Biochemist: This site mixes acidic side chains, exposed loop backbone and greasy helical surface, so a binder has to repay the cost of stripping water from polar groups while also fitting nonpolar ones. The target is an HPr family phosphocarrier protein from Sediminispirochaeta, and the binder is a nanobody, numbered sequentially along its chain.

The target sequence is MVERTAAIKNRAGIHVRPSGVIIGALNELPVDVRAESDGYEVELNSVMALLSLGLVAGDRVKLKIEGSEAQKYADQIVELFERRYDFPPKENTPQKE

The starting nanobody is QVQLVESGGGLVQPGGSLRLSCAASGSVLGFPILGWYRQAPGKQRELVAHIRGLVKTDYADSVKGRFTISRDNAKNTVYLQMNSLKPEDTAVYYCNEILDAEALDFGADVDEYDSWGQGTQVTVSS

Structural biologist: Every structure and binding outcome here is a prediction, with no affinity measurement behind it. At the start, the nanobody's CDR1 rests F31 on the target's helical M48, L51 and S52. In CDR2, R52 and K56 pair with target aspartates, while CDR3 leans on target V56. This design is our baseline until a variant improves on it.

Biochemist: What does G30F+K56R do? G30 in CDR1 grazes target M48 and L51, while K56 forms a salt bridge with target D38 and hydrogen bonds to S37 and the L53 backbone.

Structural biologist: It is predicted to bind far worse. No reliable pose emerges. A ring replacing glycine could crowd the helix, but neither substitution is tested alone.

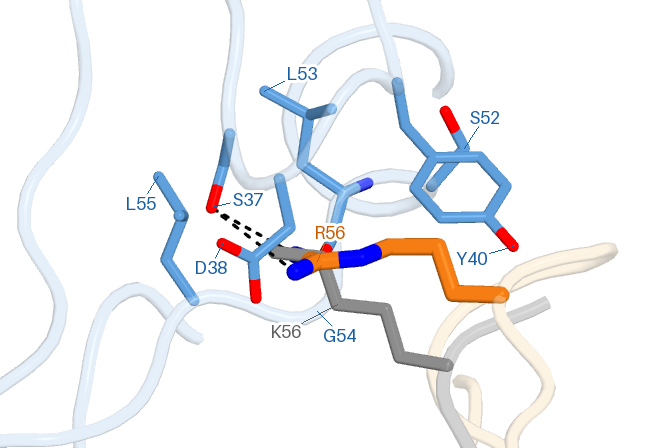
K56R near target S37, D38 and L53, with the old side chain gray, the new one orange and target residues blue. Dashes in these pictures mark polar contacts in a single prediction; only those that persist from model to model count as bonds in the text.

Biochemist: And I33A+K56R? I33 in CDR1 only brushes target V56, and K56 has those same polar partners.

Structural biologist: This one is predicted to bind far better and becomes the baseline. R56 keeps those bonds, adds one to the target's S37 backbone and packs on Y40, while A33 stays marginal. The pose shifts: binder F31 leaves the helix, and P32 settles on target G13, H15 and G54. Arginine's extra hydrogen-bond donors may help, though I33A could share the credit. The earlier loss now points toward F30.

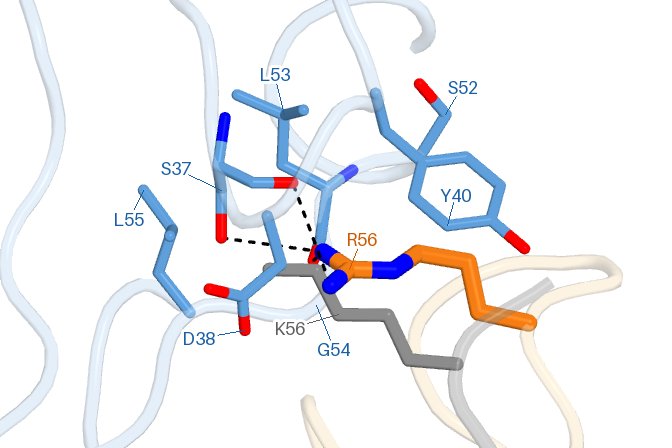
K56R beside target S37, D38, Y40 and L53.

Biochemist: In CDR3, L99 skims target R11 and A57, while A101 bonds backbone to backbone with A57 and packs on G58 and D59. What about L99D+A101Y?

Structural biologist: Predicted binding is far worse. Y101 keeps alanine's contacts and D99 remains peripheral, but the pose shifts, with binder P32 losing its hold and F31 returning to the helix. The local contacts don't reveal which substitution causes that.

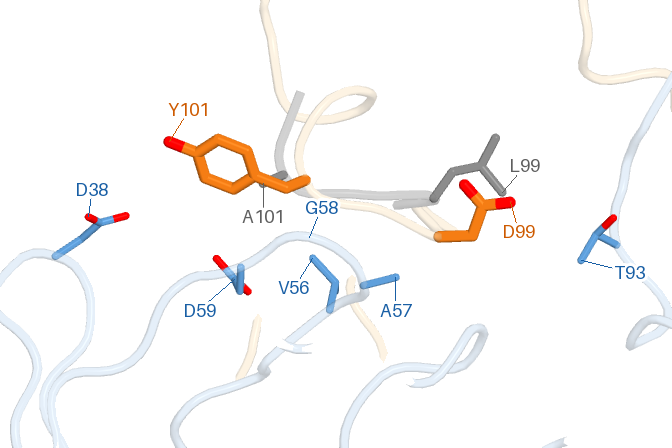
L99D+A101Y with target V56, A57, G58 and D59.

Biochemist: R52 bridges target D38 and D59 and bonds to the G54 backbone, and D100 in CDR3 packs on target A57. How does R52E+D100E fare?

Structural biologist: Far worse, by prediction. There is no dependable pose. Repulsion between E52 and the target's aspartates is a likely reason, though E100 may contribute.

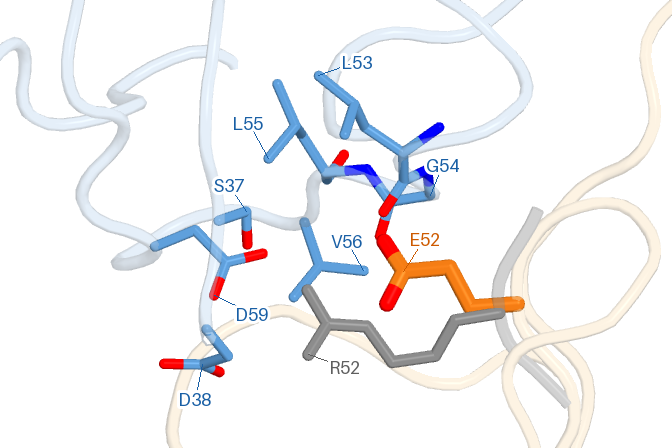
R52E overlaid on the baseline pose, near target D38, G54 and D59.

Biochemist: Take P32H+A101V. P32 lies against target G13, H15 and G54, and A101 against A57, G58 and D59.

Structural biologist: The variant is predicted to bind worse. V101 preserves the contacts and binder L99 gains a backbone bond to target A57, but H32 only grazes H15. Binder R52 also loses target D38, and R56 the S37 backbone. Histidine probably fits these loops less snugly than proline.

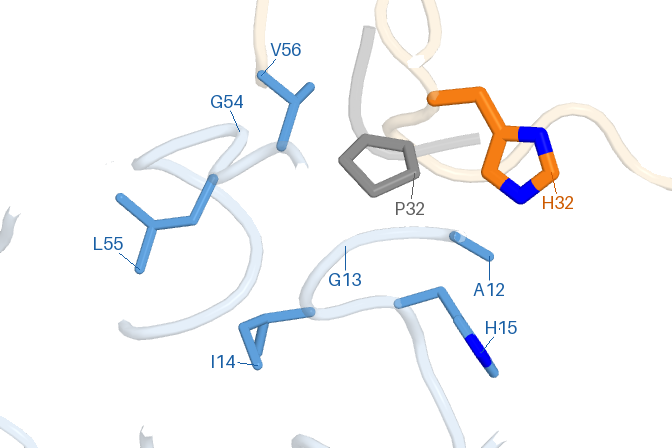
P32H among target G13, H15 and G54.

Biochemist: What of P32L+R52Y, changing that loop-packing proline and the arginine between the target's aspartates?

Structural biologist: It is expected to bind far worse. No convincing complex forms. Tyrosine cannot supply the salt bridges and leucine lacks proline's rigidity, so either could be responsible.

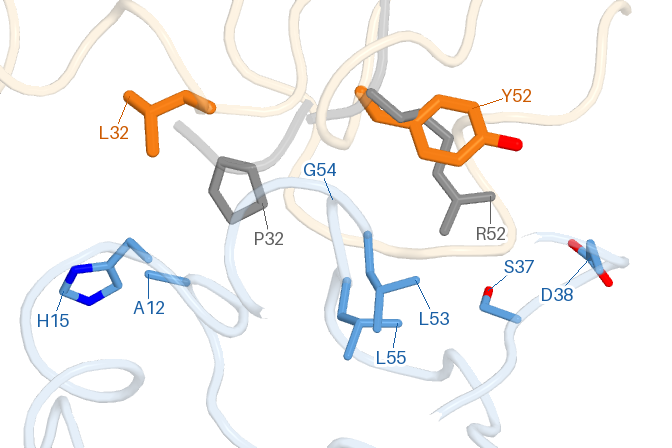
P32L+R52Y overlaid on the baseline pose, with target H15, D38 and G54.

Biochemist: Now R56K+D100F. R56 engages target S37, D38, Y40 and L53, and D100 rests on target A57.

Structural biologist: The prediction is far worse binding. K56 keeps the salt bridge but lacks the S37 backbone bond, and F100 packs on P94 in the target's tail. The pose shifts, trading the binder's P32 contacts for L29 and F31 on the helices. That fits a preference for arginine at 56, although F100 confounds it.

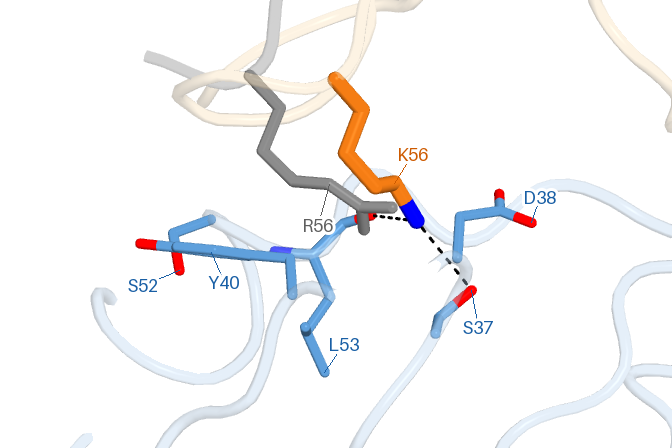
R56K near target S37, D38, Y40 and L53.

Biochemist: P32V+R52S puts small side chains where proline meets the target's loops and arginine meets its aspartates. What happens?

Structural biologist: Again it is predicted to bind far worse. The pose is unresolved. Serine is short and uncharged, so it probably cannot replace R52, and valine's effect is inseparable from that.

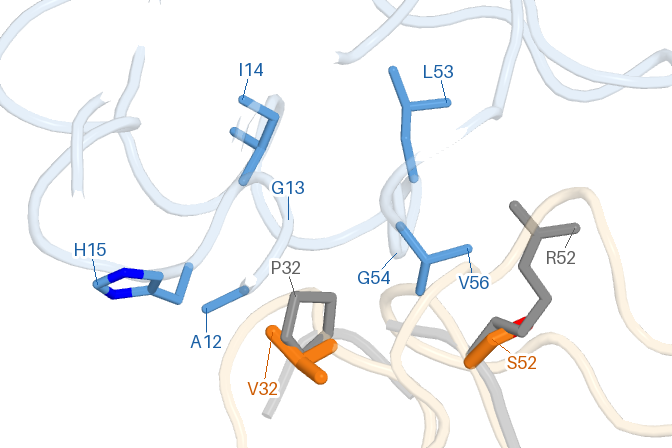
P32V+R52S overlaid on the baseline pose, with target G13, H15 and G54.

Biochemist: And P32L+A33L, where P32 packs on those loops and A33 just reaches target V56?

Structural biologist: Binding is modelled as far worse. No trustworthy pose appears even with both CDR2 arginines present, which suggests that this stretch of CDR1 has little room for two leucines.

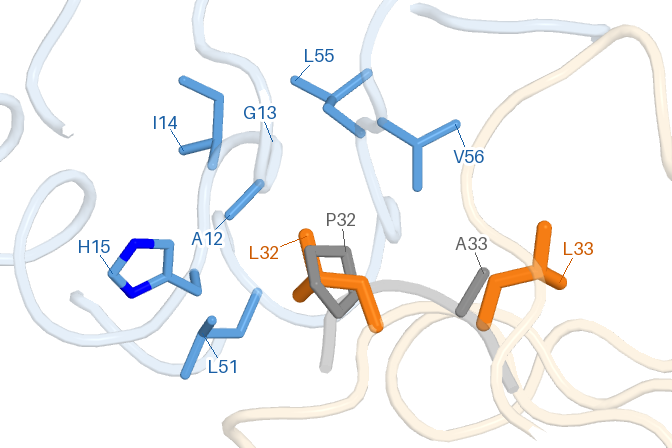
P32L+A33L near target G13, H15 and V56.

Biochemist: How about R52K+A101N? R52 holds target D38, D59 and G54, and A101 touches A57, G58 and D59.

Structural biologist: It is predicted to bind worse. K52 keeps target D59 and the G54 backbone but misses D38, and binder R56 loses its bonds to the D38 and S37 side chains. N101 keeps the backbone bond but no longer packs on D59. Lysine's single amino group seems unable to span both acids as arginine does.

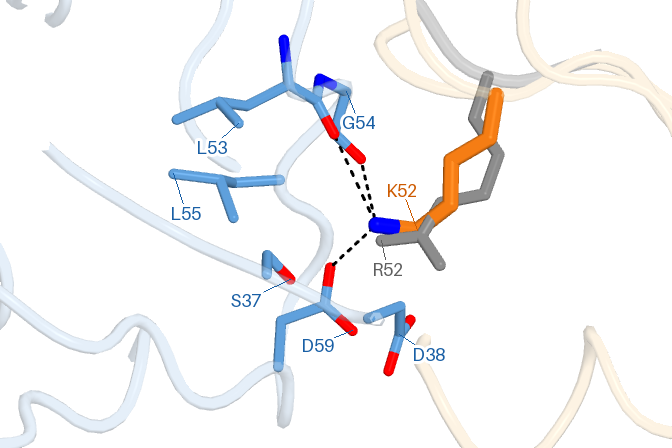
R52K with target D38, G54 and D59.

Biochemist: Consider L29G+R52Y. L29 in CDR1 lightly touches target H15 and V16, and R52 pairs with both acids.

Structural biologist: Far worse binding is predicted. No pose is credible. Since L29 makes so little contact, I suspect the lost charge, though glycine could also loosen the loop.

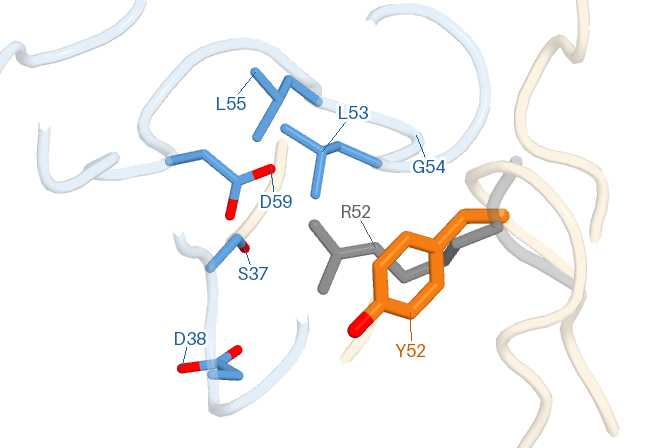
R52Y overlaid on the baseline pose, near target D38, G54 and D59.

Biochemist: What about G30S+D100N? G30 now grazes target H15, and D100 packs on target A57.

Structural biologist: This is predicted to bind better, and it becomes the baseline. S30 and N100 touch the same residues as before, so the contacts don't explain the gain. Removing a negative charge may suit this acidic site, or serine may steady CDR1.

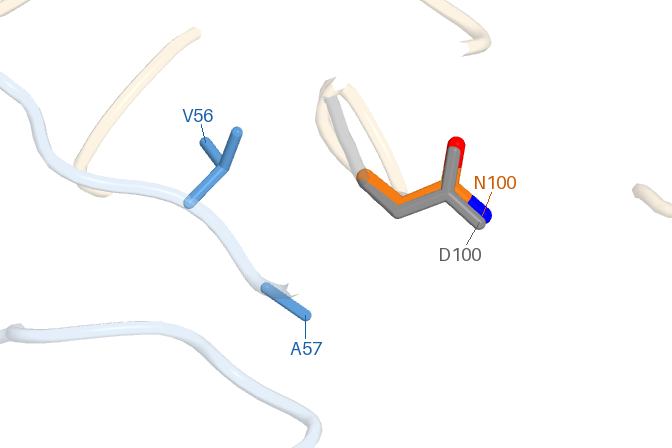
D100N beside target V56 and A57.

Biochemist: Then V28I+L99K? V28 in CDR1 has no lasting target contact, and L99 skims target R11 and A57.

Structural biologist: Predicted binding is about the same, so the baseline stays. I28 makes no steady contact and K99 remains at the rim, both probably too exposed to matter. Binder L54 gains packing on target S52 without evident benefit.

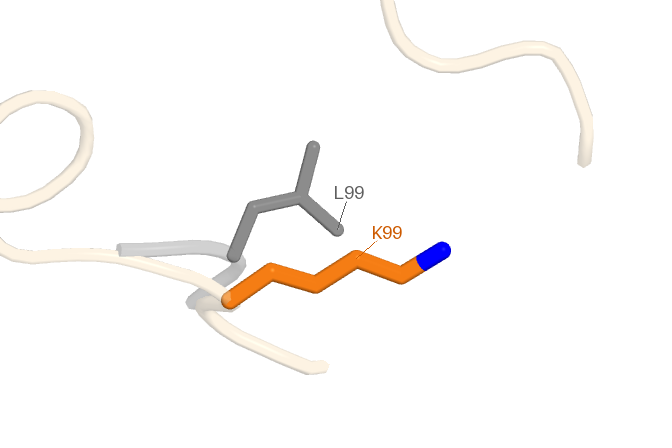
L99K, with no target residue close enough to draw.

Biochemist: And L99K+D109P, combining that rim leucine with a CDR3 aspartate that has no steady target partner?

Structural biologist: The prediction hardly moves. K99 bonds to the target's A57 backbone and binder L54 again meets S52, while P109 stays uninvolved. Dropping an acid evidently doesn't guarantee a gain.

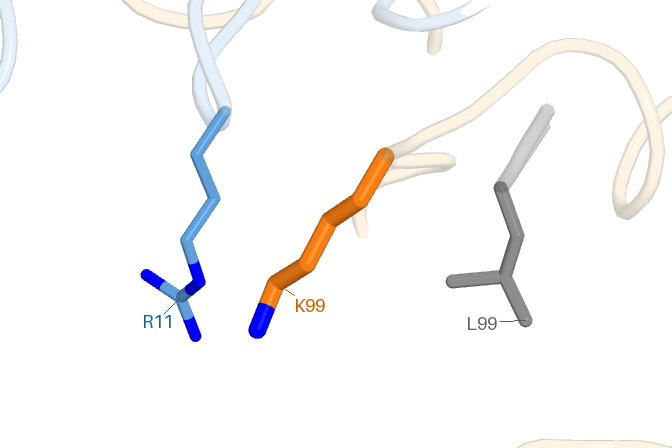
L99K near target R11.

Biochemist: G53 in CDR2 brushes target L51, S52 and G54, and R56 binds S37, D38 and L53. What does G53L+R56F do?

Structural biologist: It is predicted to bind far worse. No reliable pose remains. Phenylalanine cannot make arginine's polar bonds, and leucine may not fit where glycine approaches the target.

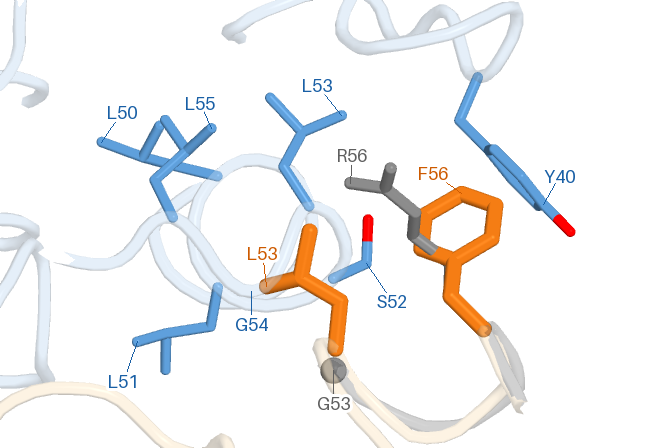
G53L+R56F overlaid on the baseline pose, with target Y40, S52, L53 and G54.

Biochemist: How does L34V+L99K compare? L34 in CDR1 has no persistent target contact, and L99 barely reaches target R11 and A57.

Structural biologist: It is expected to bind about as well as the baseline, which stands. V34 stays out of the interface, while the K99 backbone bond and L54 packing recur. Those additions seem to be worth little.

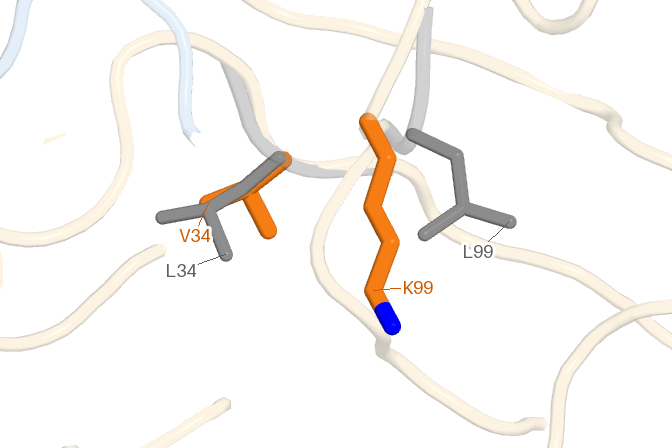
L34V+L99K, with no target residue near enough to show.

Biochemist: And G53Y+R56F, replacing the glycine beside target S52 and the arginine bound to S37, D38 and L53?

Structural biologist: The predicted binding is far worse. The pose is again uncertain, plausibly because of crowding at binder position 53, lost polar bonds at 56, or both.

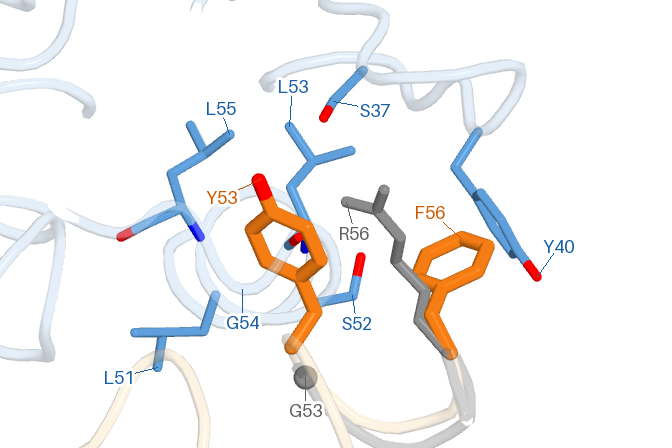
G53Y+R56F overlaid on the baseline pose, near target S37, Y40, S52 and L53.

Biochemist: What about P32T+G53A? P32 now packs on target G13, I14, H15, G54 and L55, and G53 skirts L51, S52 and G54.

Structural biologist: It is predicted to bind far worse. T32 bonds to the target's A12 backbone and packs on G54, L55 and V56, but leaves G13 through H15. A53 packs on target S52, while binder R52 loses D38 and R56 loses the S37 backbone. Even small substitutions here appear to pull the arginines out of register.

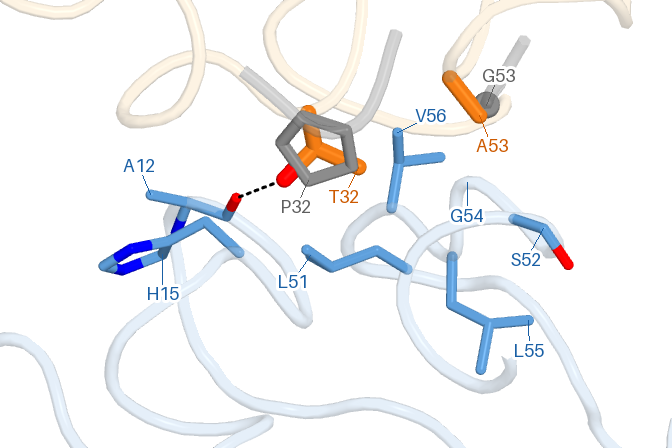
P32T+G53A with target A12, H15, S52 and G54.

Biochemist: Which design comes out best overall?

Structural biologist: The one carrying G30S+I33A+K56R+D100N, which has a confidently modelled interface and is predicted to bind far better than the start.

Its sequence is QVQLVESGGGLVQPGGSLRLSCAASGSVLSFPALGWYRQAPGKQRELVAHIRGLVRTDYADSVKGRFTISRDNAKNTVYLQMNSLKPEDTAVYYCNEILNAEALDFGADVDEYDSWGQGTQVTVSS

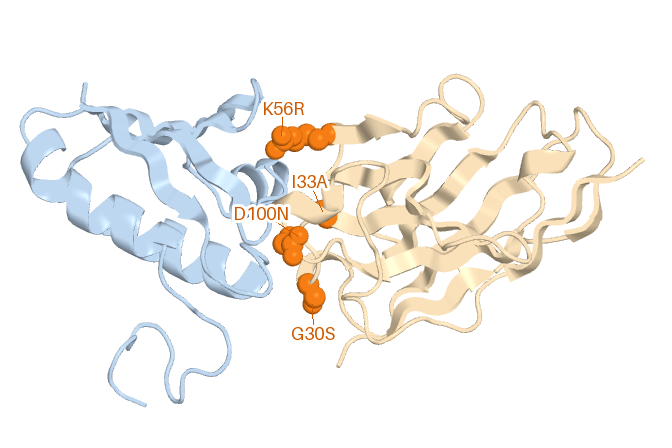
The final complex, with the target pale blue, the nanobody pale orange and side chains that differ from the start as orange spheres.

Biochemist: So what does this target want from a binder?

Structural biologist: The predictions favor two CDR2 arginines: R52 spanning target D38 and D59 and bonding to the G54 backbone, and R56 engaging S37, D38, Y40 and L53. They favor a compact, rigid proline at binder position 32 against the target's G13 to H15 loop and G54. In CDR3, N100 rests on target A57, and a small A101 bonds to its backbone. Binder positions 28, 34, 99 and 109 tolerate the substitutions in the unchanged-binding variants, though aspartate at 99 is suspect. The predictions argue against replacing either arginine or the proline, and against bulk at binder positions 30, 33, 53, 100 and 101. Because substitutions always come in pairs, each preference remains an inference.